# Substitutions in a minibinder against carbon monoxide dehydrogenase

The target is carbon monoxide dehydrogenase from Actinomycetes.

Target sequence: MSASEIRVSRKIDAPASAVWNVLTDLDNAESVLSGVEKLERLDSTKYEVGTRWRETRVLFGKSSSEEMWVAEIDPEKRTVVKASSRGADYTTVFTLTPAGDGTTLTFHFSAEASGMGAISRVLMKVFGSFALKATTKMIRQDLDDIAAAAEKRTG

Starting binder sequence: MDGFELEYNLALFVKYFLPGDPQFRALMDRVERFVDNPELRNRRNQRRVLAAIARLERRTRGEPDPVRRRNKQAVLAELRREVEAALA

Predicted complex (target, then binder):
Amino acid sequence: MSASEIRVSRKIDAPASAVWNVLTDLDNAESVLSGVEKLERLDSTKYEVGTRWRETRVLFGKSSSEEMWVAEIDPEKRTVVKASSRGADYTTVFTLTPAGDGTTLTFHFSAEASGMGAISRVLMKVFGSFALKATTKMIRQDLDDIAAAAEKRTG
Amino acid sequence: MDGFELEYNLALFVKYFLPGDPQFRALMDRVERFVDNPELRNRRNQRRVLAAIARLERRTRGEPDPVRRRNKQAVLAELRREVEAALA
């Protein structure tokens, strides 16, 4: 049993190409994603394997920044984004699946804590479900924002 | 576009619910040393760490903030489980 995995899906009334274009448009991500305070490109403007950016969000009244990079791309079908911070590795897989005339976007988030000591295990067991609930709410908001942007592009 | 950092959320949560309690922090450090260091994992040290947990459990019952009290009690219960399992 892992308290560090989240999977959320959203049906979006737009073709996969429109959803993909929103997902990979890092230049407009700050205006699309209401939960992102700041997004800073760290390299070229392309969305390709190895592309890096820094993403800042406000959590419980405090700013938190995380560096992210693209690990895998299968155009209009799947992309993998990774981050690493404070002894944990985070993986997010976006999967686009046909759903009639639209697209189901699935967000699969996982965290692996390498070298997790006894105190980290204790804190995860006691507080992990609250932390996961907060993260799930943020992911659902992100999916709603992506859906709105993608559906506008088809209008 | 990436997901949220779970470890950061945990750190913020602990920060808001366990502030300024050096005895609690010292106990957590002591438990970590016992559990994560095989040379310290013996029955004598286990009894000593469990006794320290019990003392802090008794003191925590007097914590006036009910949210802080429940969070501390939950952490102490899980610290106890880790110490009890360390020689199993």

All structures and binding outcomes here are computed predictions, not measurements.

## Design 1: E32->F

The starting binder serves as the first template. Its E32, in helix 2, rests against target I119 and is replaced by phenylalanine. The E32->F mutant should bind the target less avidly than the template. The variant cannot be placed reliably on the target, so its contacts offer no explanation. E32 stays.

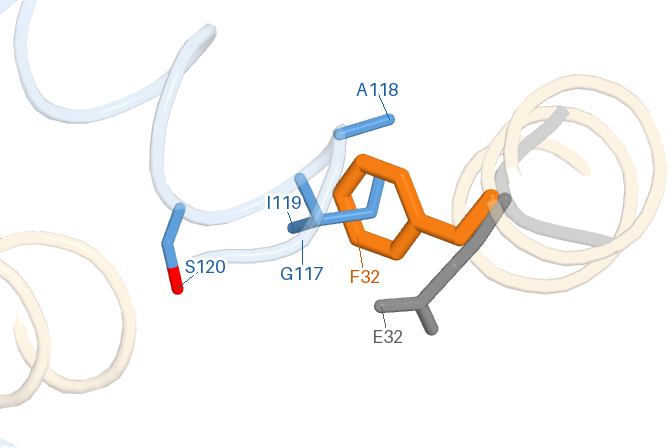
E32->F overlaid on the earlier pose, with the old side chain in gray, the new one in orange, and target G117, A118, I119 and S120 in blue. Each close-up shows one of several predicted models, with close polar atoms joined by dashes; the description keeps to bonds found in a majority of the models.

## Design 2: F4->W

F4, in the binder's N-terminal loop, lies against target T135 and M138. In this model, F4->W appears to leave the binder no better or worse at binding. W4 only grazes target Y90 and F109, while binder Y8 and N9 lose target L59 and A131, respectively. The larger ring seems to find no snug fit that would add anything, and the template keeps F4.

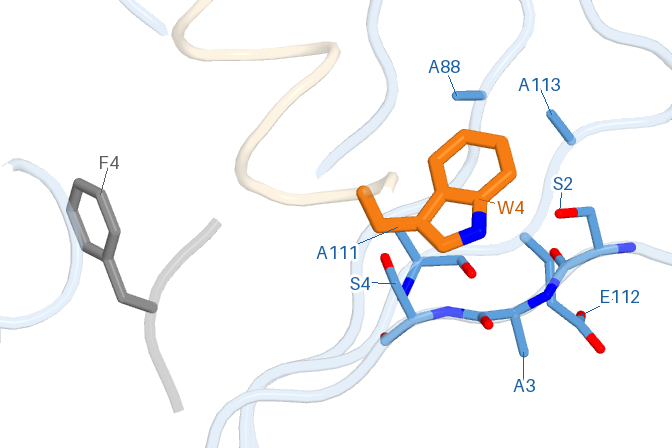
F4->W near target S4, A88, A111 and E112, with the old binder overlaid on the new pose.

## Design 3: L10->Y

Binder L10, in helix 1, contacts target L123 and M124. The predicted binding outcome for L10->Y, relative to the template, is a gain. Y10 lies against target R86, and binder D2 and L6 pick up target I139 and Y90, although the salt bridge from binder E82 to target K125 disappears. An aromatic ring with a polar tip may suit the neighborhood of an arginine better than leucine does. Y10 is carried forward.

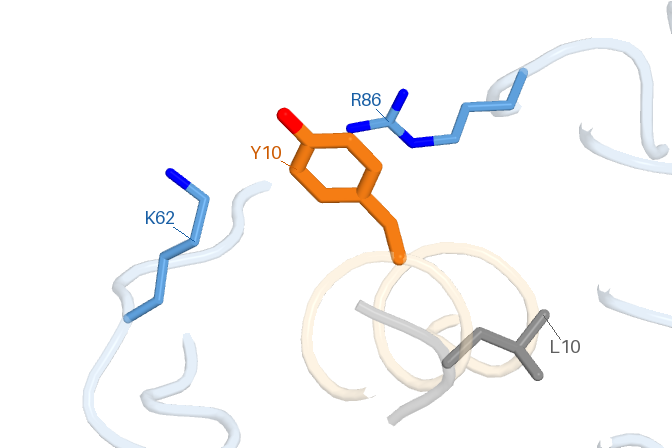
L10->Y beside target K62 and R86, with the old binder overlaid on the new pose.

## Design 4: Y8->A

Binder Y8, in helix 1, spans target L59, F60, F130, A131 and A134. Carrying Y8->A, the binder is expected to attach with about equal firmness. A8 only brushes L59, F60 and A131, but binder E7 gains a hydrogen bond to target S64 and binder A11 meets target K62. These additions may offset the missing ring. The template retains Y8.

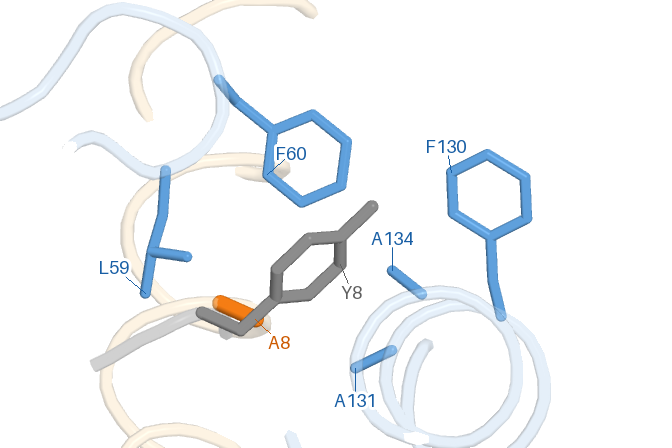
Y8->A among target L59, F60, F130, A131 and A134.

## Design 5: M1->G

The binder's first residue, M1, touches target L23 and F94, and its backbone hydrogen-bonds to E55 and R57. The M1->G mutant should bind more avidly than the template. G1 makes only faint contact with target E55, R57, M68 and V81, while binder Y10 gains target I119 and L123 and a hydrogen bond to S120. Removing methionine may let helix 1 settle more favorably. G1 enters the template.

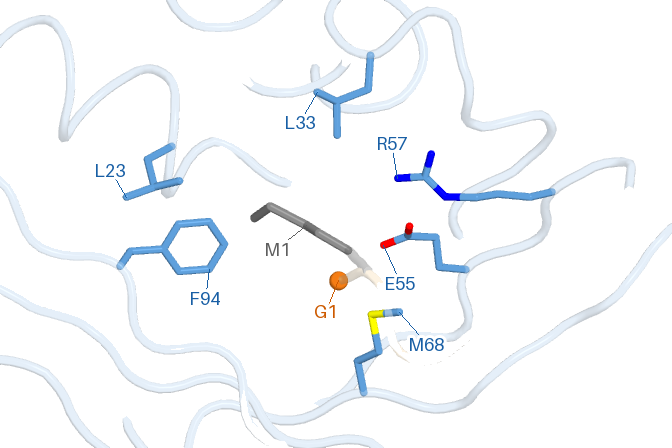
M1->G with target L23, L33, E55, R57, M68 and F94.

## Design 6: D2->G

Binder loop residue D2 forms a salt bridge with target R57 and touches F107, F109 and I139, but sits near the like-charged D142. In this model, D2->G appears to leave binding about where it was. G2 skims target M68, T92, F107, F109 and T135. Relief from repulsion plausibly balances the lost salt bridge and packing. The template is unchanged.

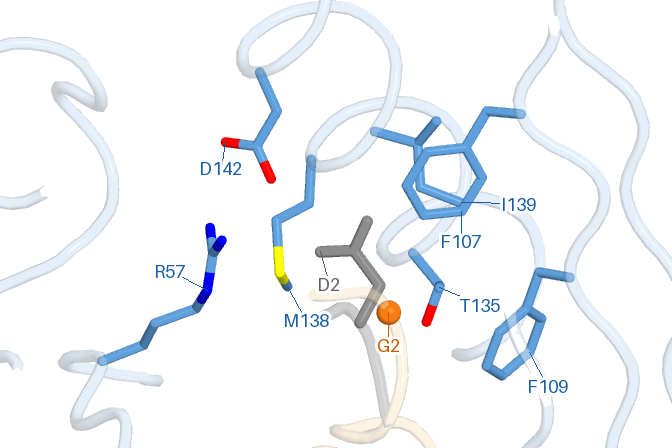
D2->G near target R57, F107, F109, I139 and D142.

## Design 7: G1->Y and E7->Y

Binder G1 lightly touches target E55, R57, M68 and V81. Binder E7, in helix 1, contacts target S64, hydrogen-bonds to S85 and forms a salt bridge with R86, close to the acidic E66. Against the template, the computed outcome for G1->Y with E7->Y is a large loss.

The binder shifts, Y1 finds no stable partner, and Y7 rests on target Y90. Lost polar bonds at position 7 or added bulk at either site could be responsible. Neither substitution is kept.

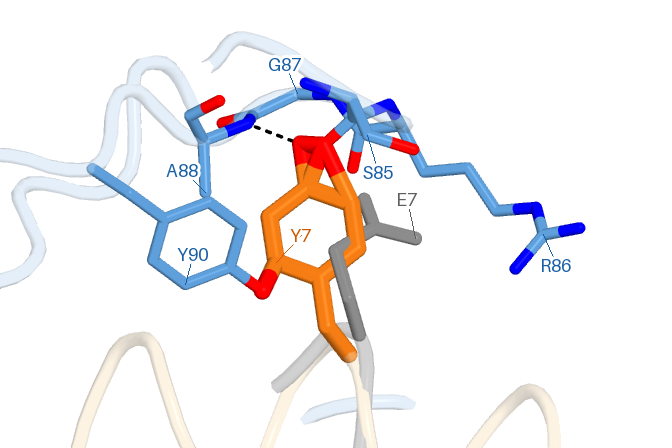
E7->Y near target S85, R86, A88 and Y90, with the old binder overlaid on the new pose.

## Design 8: D2->G, V14->D and F17->V

Binder D2 still pairs with target R57 near D142. In helix 1, V14 has no consistent partner and F17 touches target F127. Carrying D2->G, V14->D and F17->V, the binder is predicted to attach more firmly.

D14 forms a salt bridge with target K62, while G2 and V17 make only glancing contacts. Since D2->G alone is neutral, the gain probably involves the helix substitutions. The new charge pair is a plausible cause, but it is not tested alone. All three join the template.

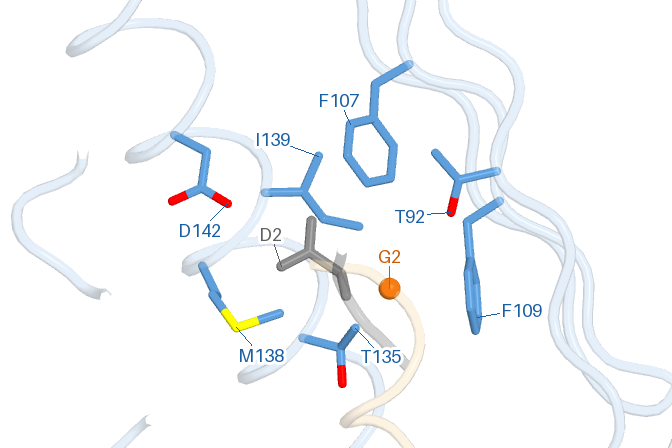
D2->G with target T92, F107, F109, I139 and D142.

## Design 9: E5->L

Binder E5, in helix 1, hydrogen-bonds to target S4 and touches F109. The E5->L mutant should bind much as the template does. L5 nestles among target Y90, F109, M124, A131 and L132, and the binder loop gains backbone hydrogen bonds to target T92 and E66. Leucine suits these largely nonpolar neighbors, but losing the S4 bond may cancel the benefit. This variant is not adopted.

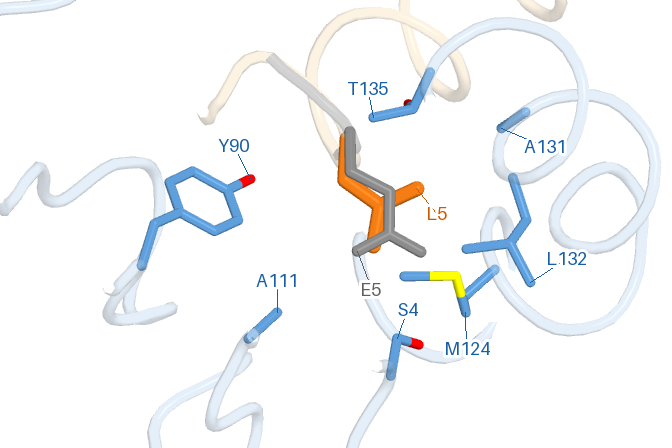
E5->L among target S4, Y90, M124, A131 and L132.

## Design 10: G1->R

Binder G1 now sits loosely by target E55, R57, M68, F107, M138 and D142. In this model, G1->R appears to leave the binder better at binding the target. R1 lies along target W53, V81 and F94, hydrogen-bonds to the L23 backbone, and bonds through its own backbone to T92. Binder F4 adds a backbone hydrogen bond to target E66. Arginine probably helps by combining a long stem for packing with a hydrogen-bonding tip that methionine lacks. R1 is carried forward.

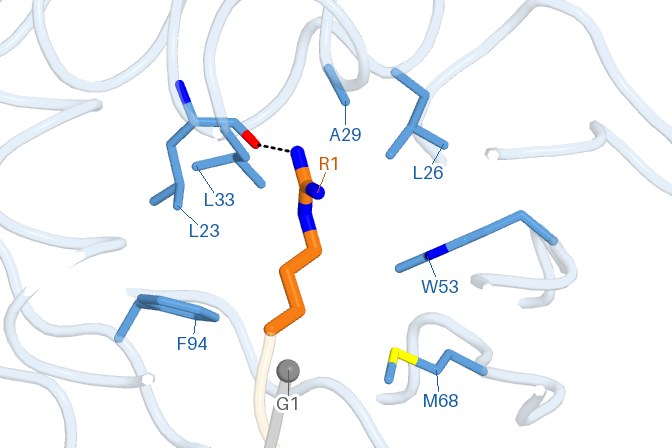
G1->R with target L23, L26, L33, W53, M68 and F94.

## Design 11: R1->E and F13->Y

Binder R1 is held by target L23, W53, V81, T92 and F94, while F13 in helix 1 contacts target L123 and F127. The predicted outcome for R1->E with F13->Y, compared with the template, is a loss. E1 touches only target M68, and Y13 keeps L123 but loses F127. Glutamate is shorter than arginine and cannot donate the same hydrogen bond, which may matter, although Y13 could also contribute. Both are dropped.

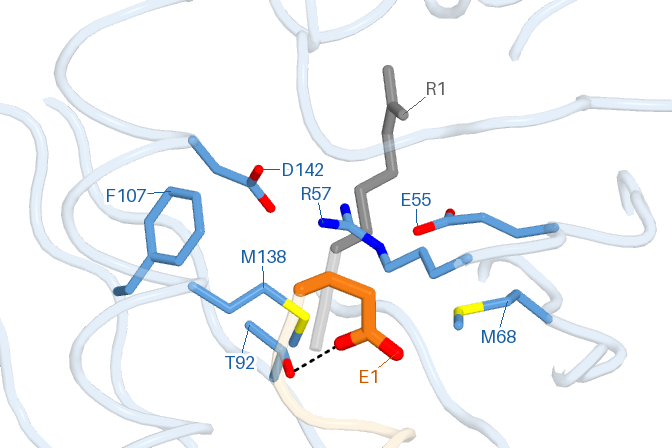
R1->E near target E55, R57, M68, T92 and D142.

## Design 12: E5->L and F13->A

Binder E5 hydrogen-bonds to target S4 and touches Y90 and F109, and binder F13 leans on target L123 and F127. With E5->L and F13->A, the binder is expected to hold the target more firmly.

L5 again sits among target Y90, F109, M124, A131 and L132, now with a backbone hydrogen bond to Y90. A13 keeps target L123, and binder V17 and M28 gain F127 and L123. A smaller residue 13 may let its neighbors close in. However, the neutral result for E5->L comes from a template without R1, so the credit cannot be assigned. Both are kept.

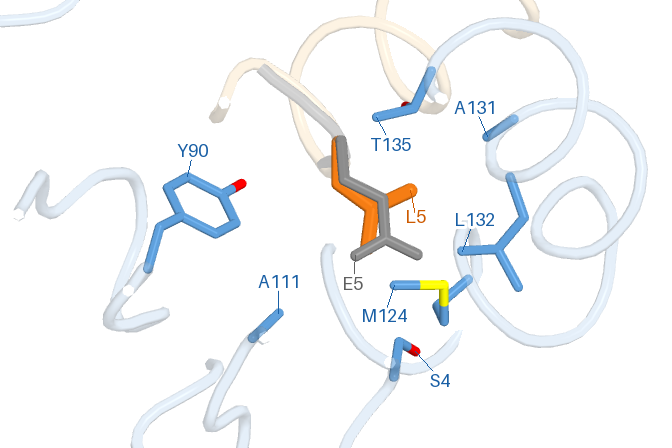
E5->L beside target S4, Y90, A111, M124, A131 and L132.

## Design 13: R1->Y, E32->I and E82->T

Binder R1 bonds to target L23 and T92 and touches W53, M68 and F94. Binder E32 contacts target I119, and E82 in helix 4 touches target A118 and forms a salt bridge with R121. The mutant with R1->Y, E32->I and E82->T should bind far less avidly than the template.

Y1 keeps the hydrogen bonds and packs more widely, and I32 still meets I119. T82 merely grazes target V122, and the R121 salt bridge is gone, as is that between binder E7 and target R86. Lost charge pairs may outweigh added packing, though no single substitution can be blamed. The template stands.

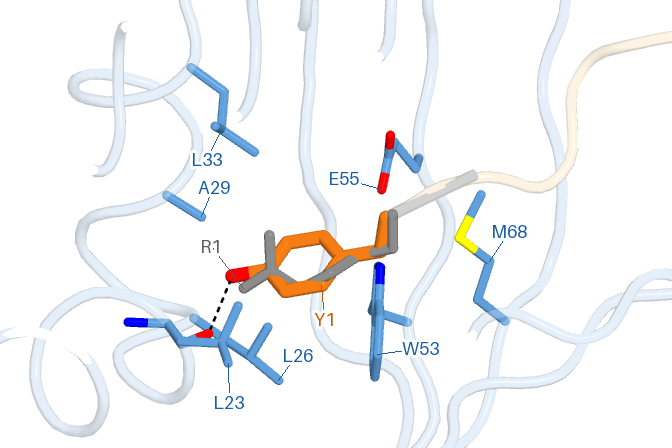
R1->Y among target L23, L26, A29, L33, W53 and E55.

## Design 14: N9->K

Binder N9, in helix 1, fits against target L123, M124 and F127 and hydrogen-bonds to the G128 backbone. In this model, N9->K appears to leave the binder much worse at binding. K9 touches target L123, M124 and A131 without that bond, and binder L5, Y10 and V17 also lose packing. A longer, charged side chain probably fits poorly in this nonpolar patch. N9 stays.

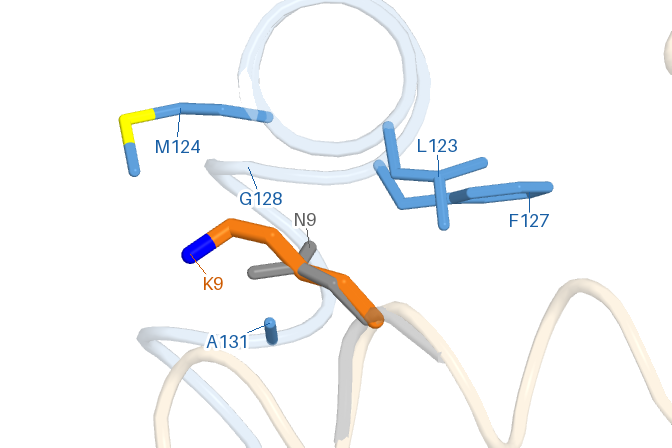
N9->K with target L123, M124, F127, G128 and A131.

## Design 15: L79->F

Binder L79, in helix 4, touches target V122. Set against the template, the computed binding outcome for L79->F is a wash. F79 reaches target I119 as well as V122, but binder M28 loses target L123, so the ring seems to trade one contact for another. L79 is retained.

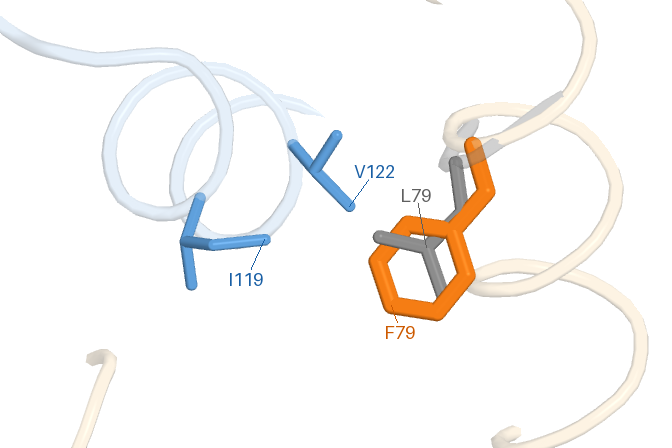
L79->F beside target I119 and V122.

## Design 16: L12->D

Binder L12, in helix 1, sits among target F60, F127 and F130. Carrying L12->D, the binder is predicted to attach less firmly. D12 keeps F127 and F130 but loses F60, and binder N9 loses its bond to target G128. Burying a carboxylate among aromatic rings likely costs hydration with no opposite charge to compensate. The template keeps L12.

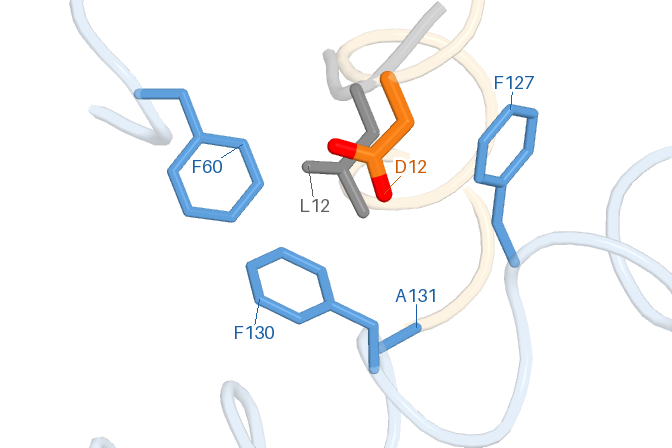
L12->D among target F60, F127, F130 and A131.

## The resulting binder

Design 12 is the best overall and is predicted to bind far better than the start. It carries M1->R, D2->G, E5->L, L10->Y, F13->A, V14->D and F17->V, and its interface is modelled with confidence.

Final sequence: RGGFLLEYNYALADKYVLPGDPQFRALMDRVERFVDNPELRNRRNQRRVLAAIARLERRTRGEPDPVRRRNKQAVLAELRREVEAALA

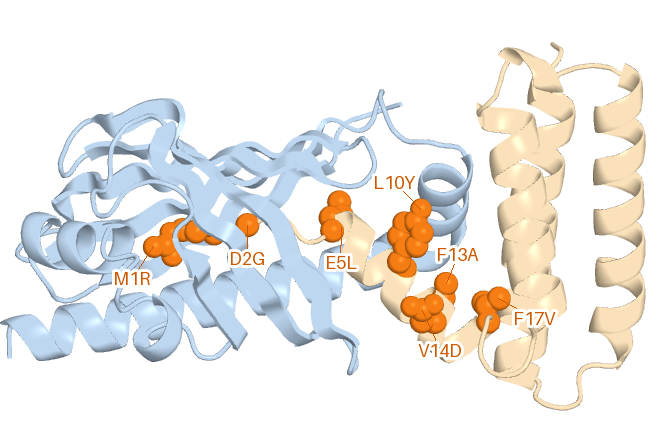
The whole final complex, with the target in pale blue, the binder in pale orange, and side chains that differ from the start as orange spheres.

## What this target wants from a binder

The binder's N-terminal loop and helix 1 carry most of the modelled interface, while helices 2 and 4 cover the target from G117 to F127. The predictions favor side chains that combine packing with hydrogen bonding: arginine at binder position 1, near target L23 and W53; asparagine at 9, by target G128; and tyrosine at 10, between target R86 and S120. They also favor nonpolar leucine at 12, against the target's phenylalanines.

Binder L5 with A13, and G2 with D14 and V17, are favored only as combinations. Binder E7 and E82, facing target R86 and R121, seem worth keeping, though neither is changed alone.

The predictions argue against lysine at binder position 9, aspartate at 12 and phenylalanine at 32. Extra bulk at 4 or 79 brings no expected gain, so matching the local chemistry appears to matter more than enlarging a side chain.